# An antibody Fv against a FeoA-like domain

The target was the ferrous iron transporter FeoA-like domain-containing protein from Desulfovibrionaceae.

Target sequence: MKKTLNTILAGANACVVTIDAGRCATTRLESLGVYPGTKLAVVVNAGRGPMIISIGDGRLILERGIAIKVIVH

Starting Fv, with heavy and light chains each numbered sequentially: VH: EVQLVQSGAEVKKPGSSVKVSCKASGYEFTIYIMHWVRQAPGQGLEWIGEIQPQIDLTKYNQKFKDRATLTVDKSTSTAYMELSSLRSEDTAVYYCARGKPGEIDDYLGVWGQGTLVTVSS VL: DIQMTQSPSSVSASVGDRVTITCKASQSISDYRAWYQQKPGKSPKLLIYKGSNLASGVPSRFSDSGSGTDFTLTISSLQPEDFATYFCQQVYDFPLTFGGGTKVEIK

Modelled complex:
């Protein structure tokens, strides 16, 4: 049911449900465009190392320990 | 090996500005947040602010908001901290520091060697 | 701002002693905290992060215990290399803040 962003395969889409973190971390992710309701696509997920996601026309490199904090459906 | 190498010590007059550099190596500069922390002689640690190099976004301790400017040069993997309108109480060692990998809650695992800034008339 | 009140400001101890350093946050910070060690003329070194996790290379004689507002760094058996100043830090909310420091000195 709930998944973490790091488990979403390349080529798949996801929608952010919540961020499981403190206020600093949540603010930092929101500044990157990652917040509840954000629709994103996973561009690169090799299973280790940084992920690449897209939000709208933009791409973000996302450290894997950060992606684990992002709950999606 | 991850390293943060800072620019050398500076002696400044009150009212002037200082710009401290922090050259990063050994990691992907753009995906880690760079922090700046200072320590007055014999005193504790004080967080100045942070910068997210990927989006060039800053957060400042309100105490420094009007005087501190954090920037990065991604092409050289170098972060900068500029502090203006210097006063004698700005005399301190200034550190850059990077968060621990795999943690968004930035526990400062890598520190530069520090840059002593002395403000005197 | 979340204030971090650290005590004592200094402690004199002998090798082998159990040393405790306390830190109190002005509001709950959950386990979003860290401890740093700093020796004279050197940069701080991360000891403990996110509650009780030891940073790489940190000996098991260092530990953290406590709640979201009151927590303690313990050195179970003080060694000669542990004479330093120790700082707590919260990373829960902006601005990041540190305790005032505790200098651990040889008796």
């Amino acid at each position: 049911m709930k998944k973490t962003l790091n488990t979403i395969l390349a080529g798949a889409n996801a929608c952010v449900v919540t961020i499981d973190a403190g206020r600093c971390a949540t603010t930092r992710l929101e500044s990157l465009g990652v917040y509840p309701g954000t629709k994103l696509a996973v561009v690169v997920n090799a299973g280790r190392g940084p992920m690449i996601i897209s939000i709208g026309d933009g791409r973000l490199i996302l450290e894997r320990g950060i992606a684990i904090k992002v709950i999606v459906h | 090996e991850v390293q943060l190498v800072q620019s050398g010590a500076e002696v400044k007059k009150p009212g002037s500005s200082v710009k401290v550099s922090c050259k990063a190596s050994g990691y992907e500069f753009t995906i880690y947040i760079m922090h700046w922390v200072r320590q007055a002689p014999g005193q504790g640690l004080e967080w100045i602010g942070e910068i997210q190099p990927q989006i060039d976004l800053t957060k400042y301790n309100q105490k420094f908001k009007d005087r501190a400017t954090l920037t990065v040069d991604k092409s050289t993997s170098t972060a900068y901290m500029e502090l203006s309108s210097l006063r004698s109480e700005d005399t301190a060692v200034y550190y850059c520091a990077r968060g621990k990998p795999g943690e968004i809650d930035d526990y400062l695992g890598v520190w530069g060697q520090g840059t002593l800034v002395t403000v005197s008339s | 701002d979340i204030q971090m009140t650290q005590s004592p400001s200094s402690v004199s101890a002998s090798v082998g002693d159990r040393v405790t350093i306390t830190c109190k946050a002005s509001q709950s910070i959950s386990d979003y905290r860290a401890w740093y060690q700093q020796k004279p003329g050197k940069s701080p070194k991360l000891l403990i992060y996110k509650g009780s996790n030891l940073a790489s290379g940190v000996p098991s004689r260092f530990s953290d215990s406590g709640s979201g507002t009151d927590f303690t760094l313990t050195i179970s058996s003080l060694q000669p290399e542990d004479f330093a100043t120790y700082f707590c830090q919260q990373v829960y909310d902006f601005p990041l803040t540190f305790g005032g420091g505790t200098k651990v000195e040889i008796k």

All structures were predicted, and every binding outcome was computed from them rather than measured.

## The heavy and light CDR3 loops

In round 1, the binder with heavy G102->T was predicted to bind much like its parent, the starting design. The glycine backbone had formed a hydrogen bond with target E63, whereas threonine only grazed target E63 and G65. Losing that bond had little apparent cost, and the parent was retained.

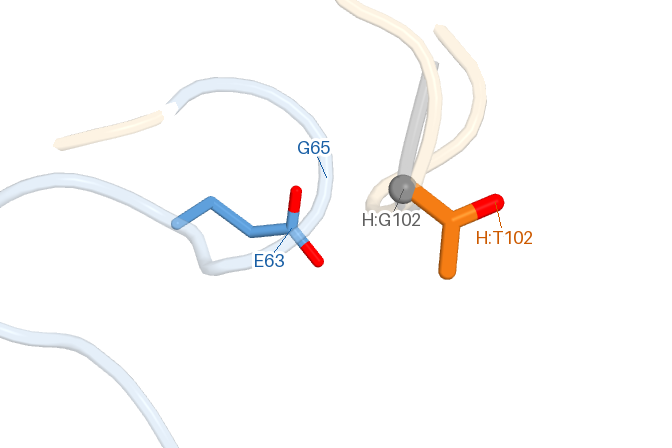
Heavy G102->T beside target E63 and G65, with the old side chain in gray, the new one in orange and target residues in blue. Dashes in these pictures mark polar contacts in a single prediction; only those that persist from model to model count as bonds in the text.

The complex bearing light Y92->F, in round 2, was likely no different in predicted strength, so tyrosine stayed. Both rings lay against target G22 and R23, and both residues made backbone hydrogen bonds with target R23 and C24. The hydroxyl therefore seemed dispensable.

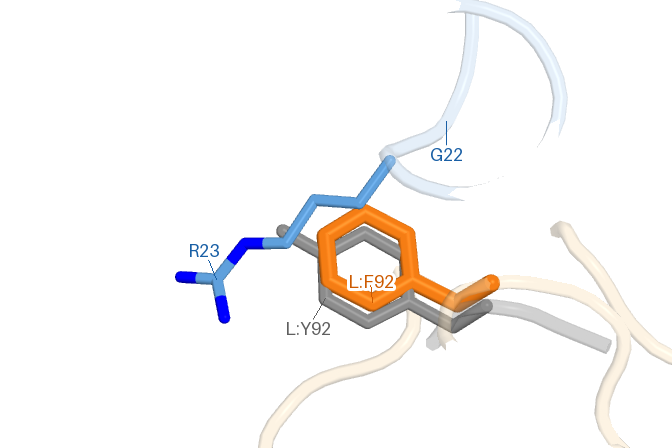
Light Y92->F beside target G22 and R23.

For predicted binding, heavy G99->R in round 3 was highly beneficial. Glycine had made no lasting contact, but arginine formed a salt bridge with target E63. Heavy Q54 also gained packing against target I61, and heavy I104 against target A21 and K69. A long, positive side chain probably suited this site because it could reach the acidic loop residue. This variant became the parent.

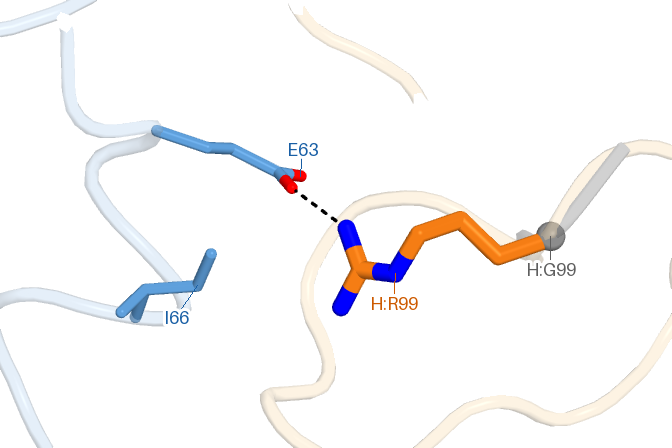
Heavy G99->R with target E63 and I66.

With heavy I104->P/D106->P, the binder of round 4 was predicted to bind more loosely and was set aside. Heavy P104 kept the isoleucine's contacts with target A21, A25, I66 and K69. Heavy P106, however, rested on target C24, giving up the aspartate's salt bridge to target R28. That loss was a plausible cause, although either proline could also have constrained the loop.

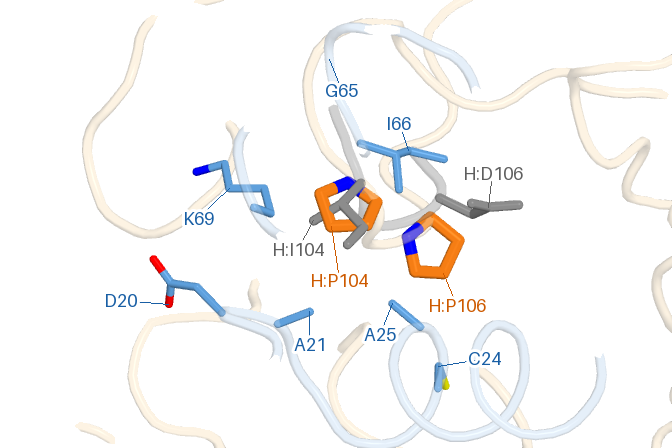
Heavy I104->P/D106->P among target A21, C24, A25, I66 and K69.

## The target's strand and helices

In round 5, the complex bearing heavy Q54->N was modelled as looser, and the parent stood. Glutamine had packed against target I61 and hydrogen-bonded to its backbone, while asparagine merely brushed target L60. With one methylene fewer, the amide apparently fell short of its partner on the strand.

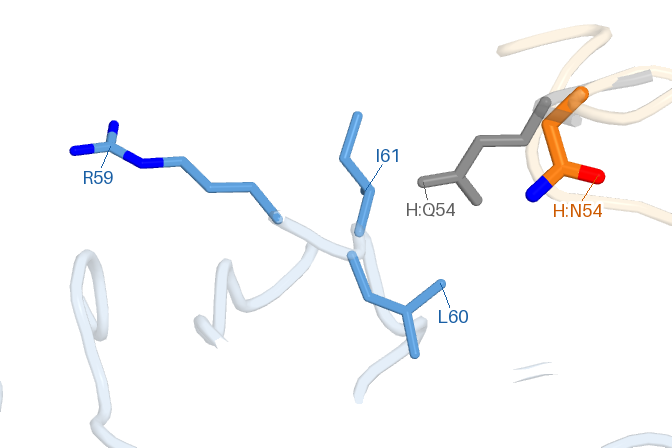
Heavy Q54->N near target R59, L60 and I61.

Light Y92->K, in round 6, was very harmful to predicted binding and was discarded. The backbone hydrogen bonds to target R23 and C24 survived, but the packing on target G22 and R23 disappeared, and a positive charge now lay near that arginine. Since phenylalanine had been tolerated, the penalty probably came from the missing ring, charge repulsion or both.

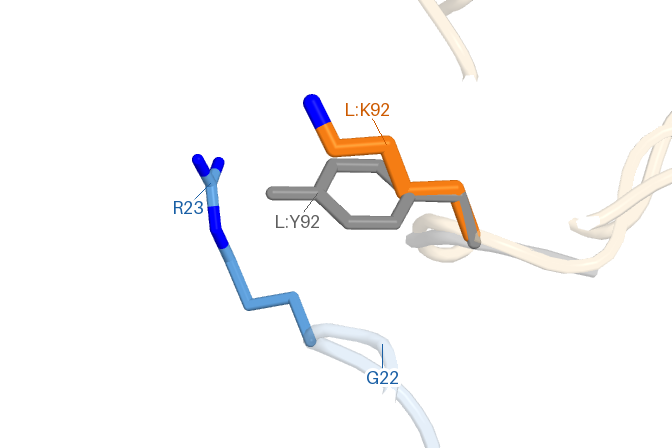
Light Y92->K beside target G22 and R23.

The round 7 binder, carrying heavy I104->V, was expected to bind about as well as the parent, which was kept. Valine lost the contact with target A25 but still met target A21, I66 and K69. The extra carbon of isoleucine seemed to add little.

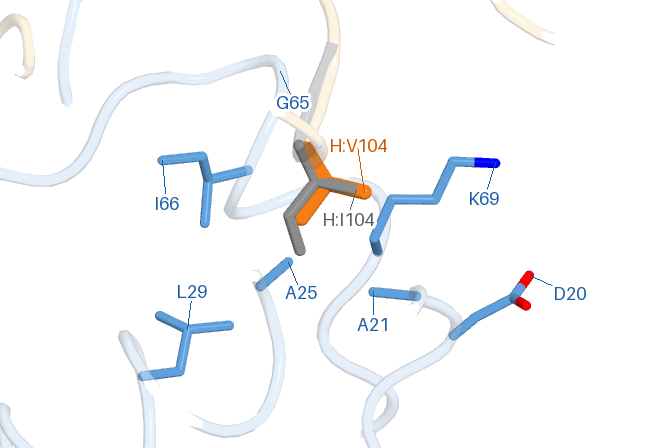
Heavy I104->V among target A21, A25, I66 and K69.

With heavy D106->S in round 8, the complex was predicted to be looser, so aspartate stayed. Serine offered a hydrogen bond to target R28 in place of packing and a salt bridge. As in round 4, the result suggested that this helical arginine preferred a negatively charged partner.

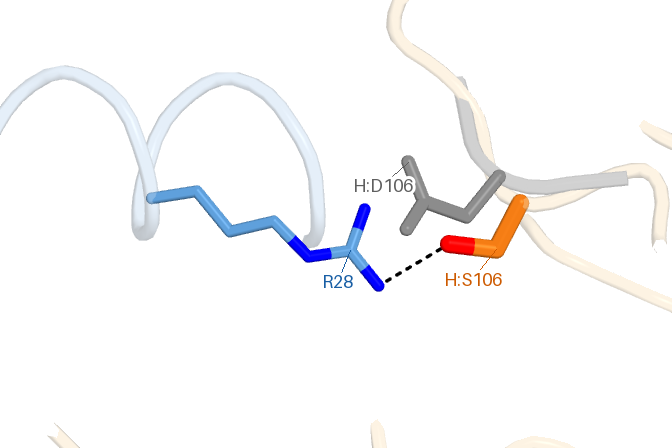
Heavy D106->S beside target R28.

In round 9, heavy Q54->R/light Y32->F harmed predicted binding and was not carried forward. Heavy R54 lost the glutamine's hold on target I61 without finding another partner, and heavy I55 slipped off target L32. Light F32 packed on target A21 and G22 just as tyrosine had. The contacts pointed to the heavy mutation, although neither was tested alone.

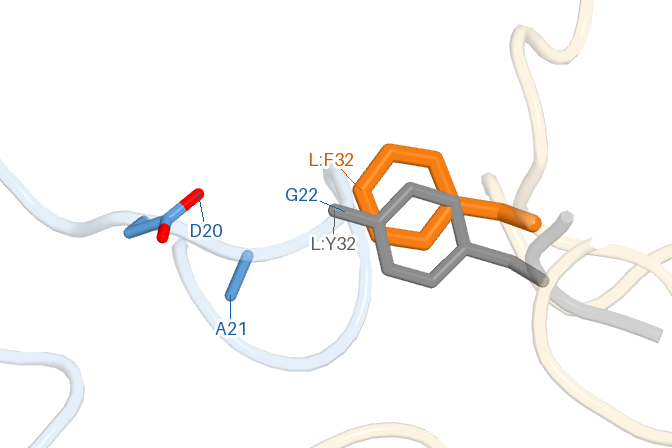
Light Y32->F near target D20, A21 and G22.

## Around target E63, R28 and R23

With heavy Y32->H in round 10, predicted binding resembled that of the parent, which stayed in place. Either ring could lie against target E63. Elsewhere, heavy R99 came near the like charge of target R28, and heavy Q54 and D106 lost packing, with no evident net cost.

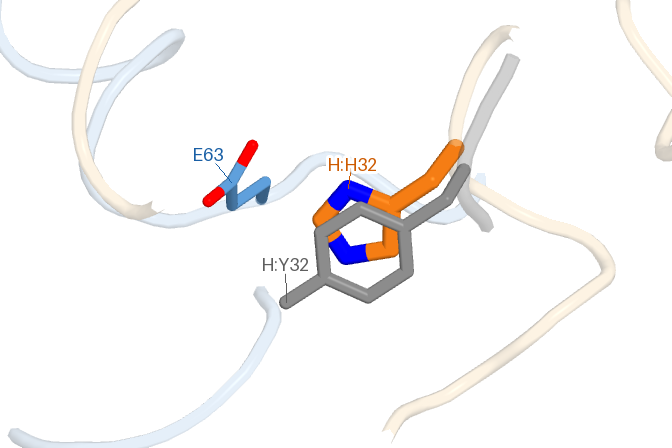
Heavy Y32->H beside target E63.

The complex bearing heavy G102->A/light F94->Y, in round 11, was computed to be looser, and both mutations were dropped. Alanine preserved the backbone hydrogen bond to target E63. Light Y94 still packed on target C24 and T27, but exchanged packing on target R28 for a hydrogen bond, and heavy D106 also lost its packing there. Disturbance around that arginine may have outweighed a new salt bridge from heavy E103 to target K69, but the two mutations' effects could not be separated.

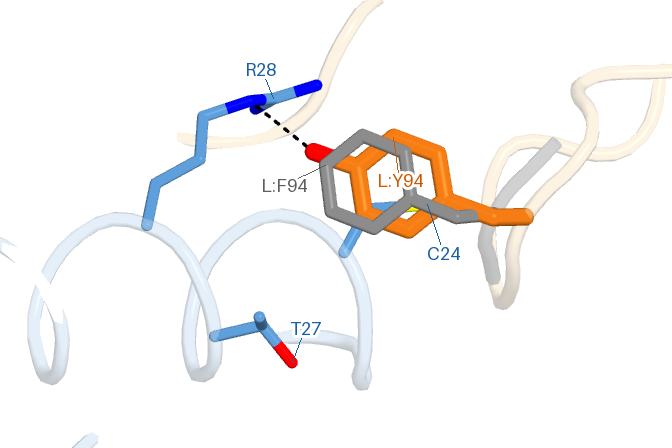
Light F94->Y with target C24, T27 and R28.

For predicted binding, light D93->G in round 12 was harmful, leaving the parent unchanged. Aspartate had packed against target R23 and formed a salt bridge with it, whereas glycine scarcely reached target C24. Removing that side chain, perhaps along with added loop flexibility, probably explained the decline.

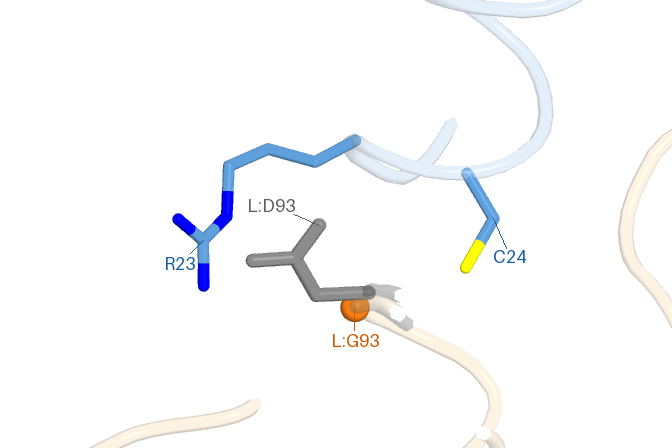
Light D93->G near target R23 and C24.

## Along heavy CDR3

In round 13, the binder with heavy I104->A was predicted to bind more tightly and became the parent. Alanine kept the contacts with target I66 and K69 but gave up target A21 and A25, while heavy G102 lost its hydrogen bond to target E63. These losses did not explain the gain. A small residue may have relieved crowding that valine was still too bulky to ease.

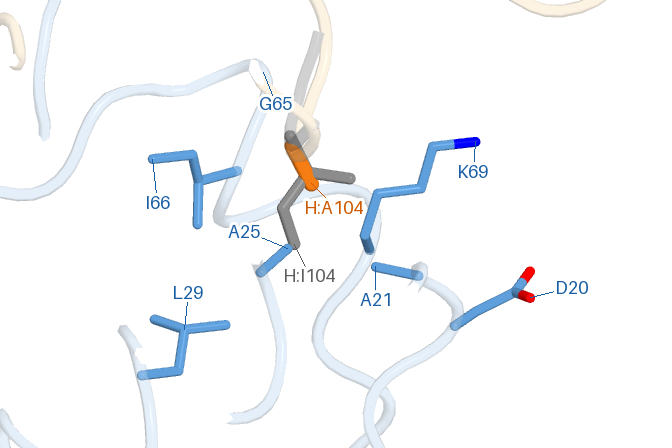
Heavy I104->A among target A21, A25, I66 and K69.

The complex bearing heavy P101->N, in round 14, was modelled as about equal to that of the parent, so proline remained. Both residues only skimmed target E63, suggesting that neither side chain contributed much directly.

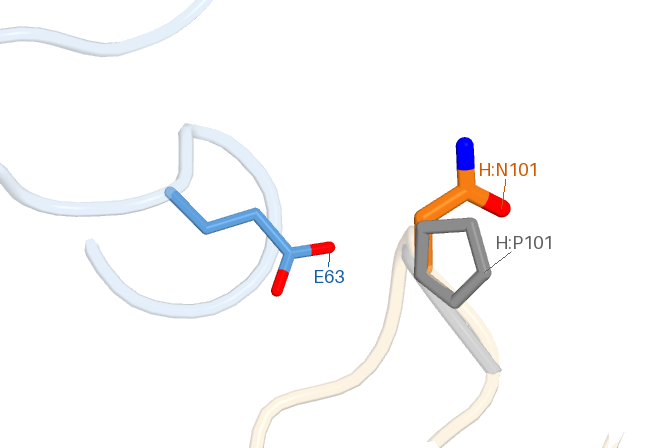
Heavy P101->N near target E63.

Heavy R99->G/D105->P, in round 15, was severely harmful to predicted binding and was rejected. Glycine removed the salt bridge to target E63, and proline traded a hydrogen bond to the backbone of target G22 for packing on target I66. Heavy A104 also lost contact with target I66 and K69. Round 3 made the missing arginine the leading explanation, though proline may have added to the damage.

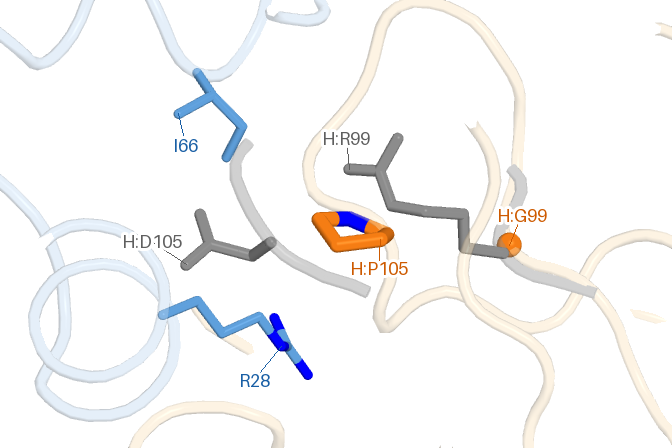
Heavy R99->G/D105->P near target R28 and I66, with the old binder laid onto the new pose.

## Heavy CDR1 and CDR2

With heavy I33->Q in round 16, the binder was predicted to bind much like the parent and did not replace it. Glutamine packed on target R28 as isoleucine had, so this contact did not seem to require a strictly hydrophobic residue.

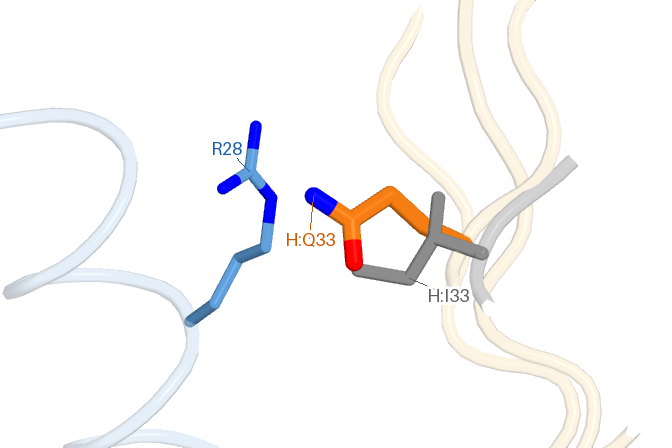
Heavy I33->Q beside target R28.

In round 17, the complex bearing heavy I33->V/L57->K was predicted to be tighter, and both mutations were kept. Valine touched target R28 only lightly, while lysine retained the leucine's contact with target S31. New packing appeared between heavy Q52 and target R28, heavy I55 and target S31, and heavy R99 and target I66. The pair may have let neighboring residues settle against the helix, but neither mutation could be credited alone.

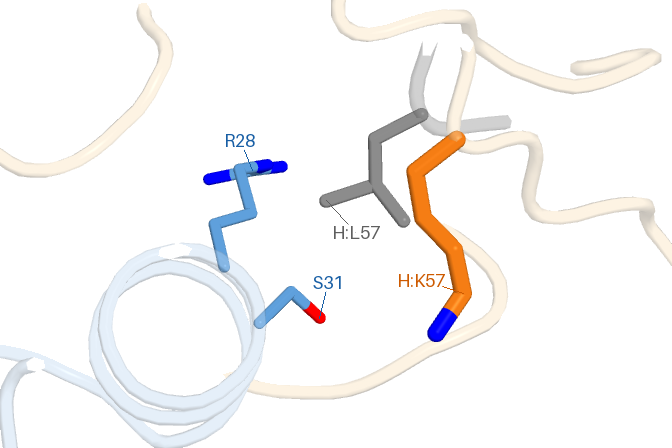
Heavy L57->K near target R28 and S31.

## The whole interface

The best design came from round 17 and carried heavy I33->V/L57->K/G99->R/I104->A with an unchanged light chain. Its interface was modelled with confidence, and its predicted binding was far better than that of the starting design.

Final sequence: VH: EVQLVQSGAEVKKPGSSVKVSCKASGYEFTIYVMHWVRQAPGQGLEWIGEIQPQIDKTKYNQKFKDRATLTVDKSTSTAYMELSSLRSEDTAVYYCARRKPGEADDYLGVWGQGTLVTVSS VL: DIQMTQSPSSVSASVGDRVTITCKASQSISDYRAWYQQKPGKSPKLLIYKGSNLASGVPSRFSDSGSGTDFTLTISSLQPEDFATYFCQQVYDFPLTFGGGTKVEIK

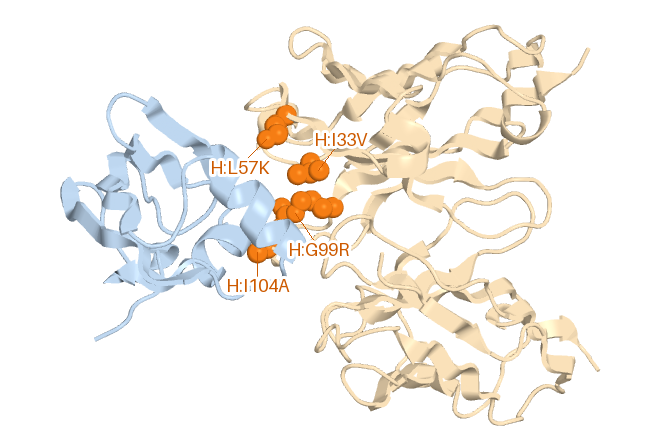
The final complex, with the target in pale blue, the binder in pale orange and side chains that differ from the start as orange spheres.

Overall, the predictions favored matching the target's charges. The clearest preference was arginine at heavy 99, opposite target E63. Aspartate was favored at light 93, beside target R23, and at heavy 106, which joined heavy E50 in pairing with target R28.

They also favored an aromatic ring at light 92, the reach of glutamine at heavy 54 and a small alanine at heavy 104. Valine at heavy 33 and lysine at heavy 57 helped as a pair, and light F94 remained against the target helix. The single mutations at heavy 32, 33, 101 and 102 made little difference.

The models argued against placing lysine at light 92 near target R23, shortening heavy Q54, or removing the charged side chains at heavy 99, heavy 106 and light 93. Prolines at heavy 104 to 106 and tyrosine at light 94 also warranted caution, although they were tested only in combinations.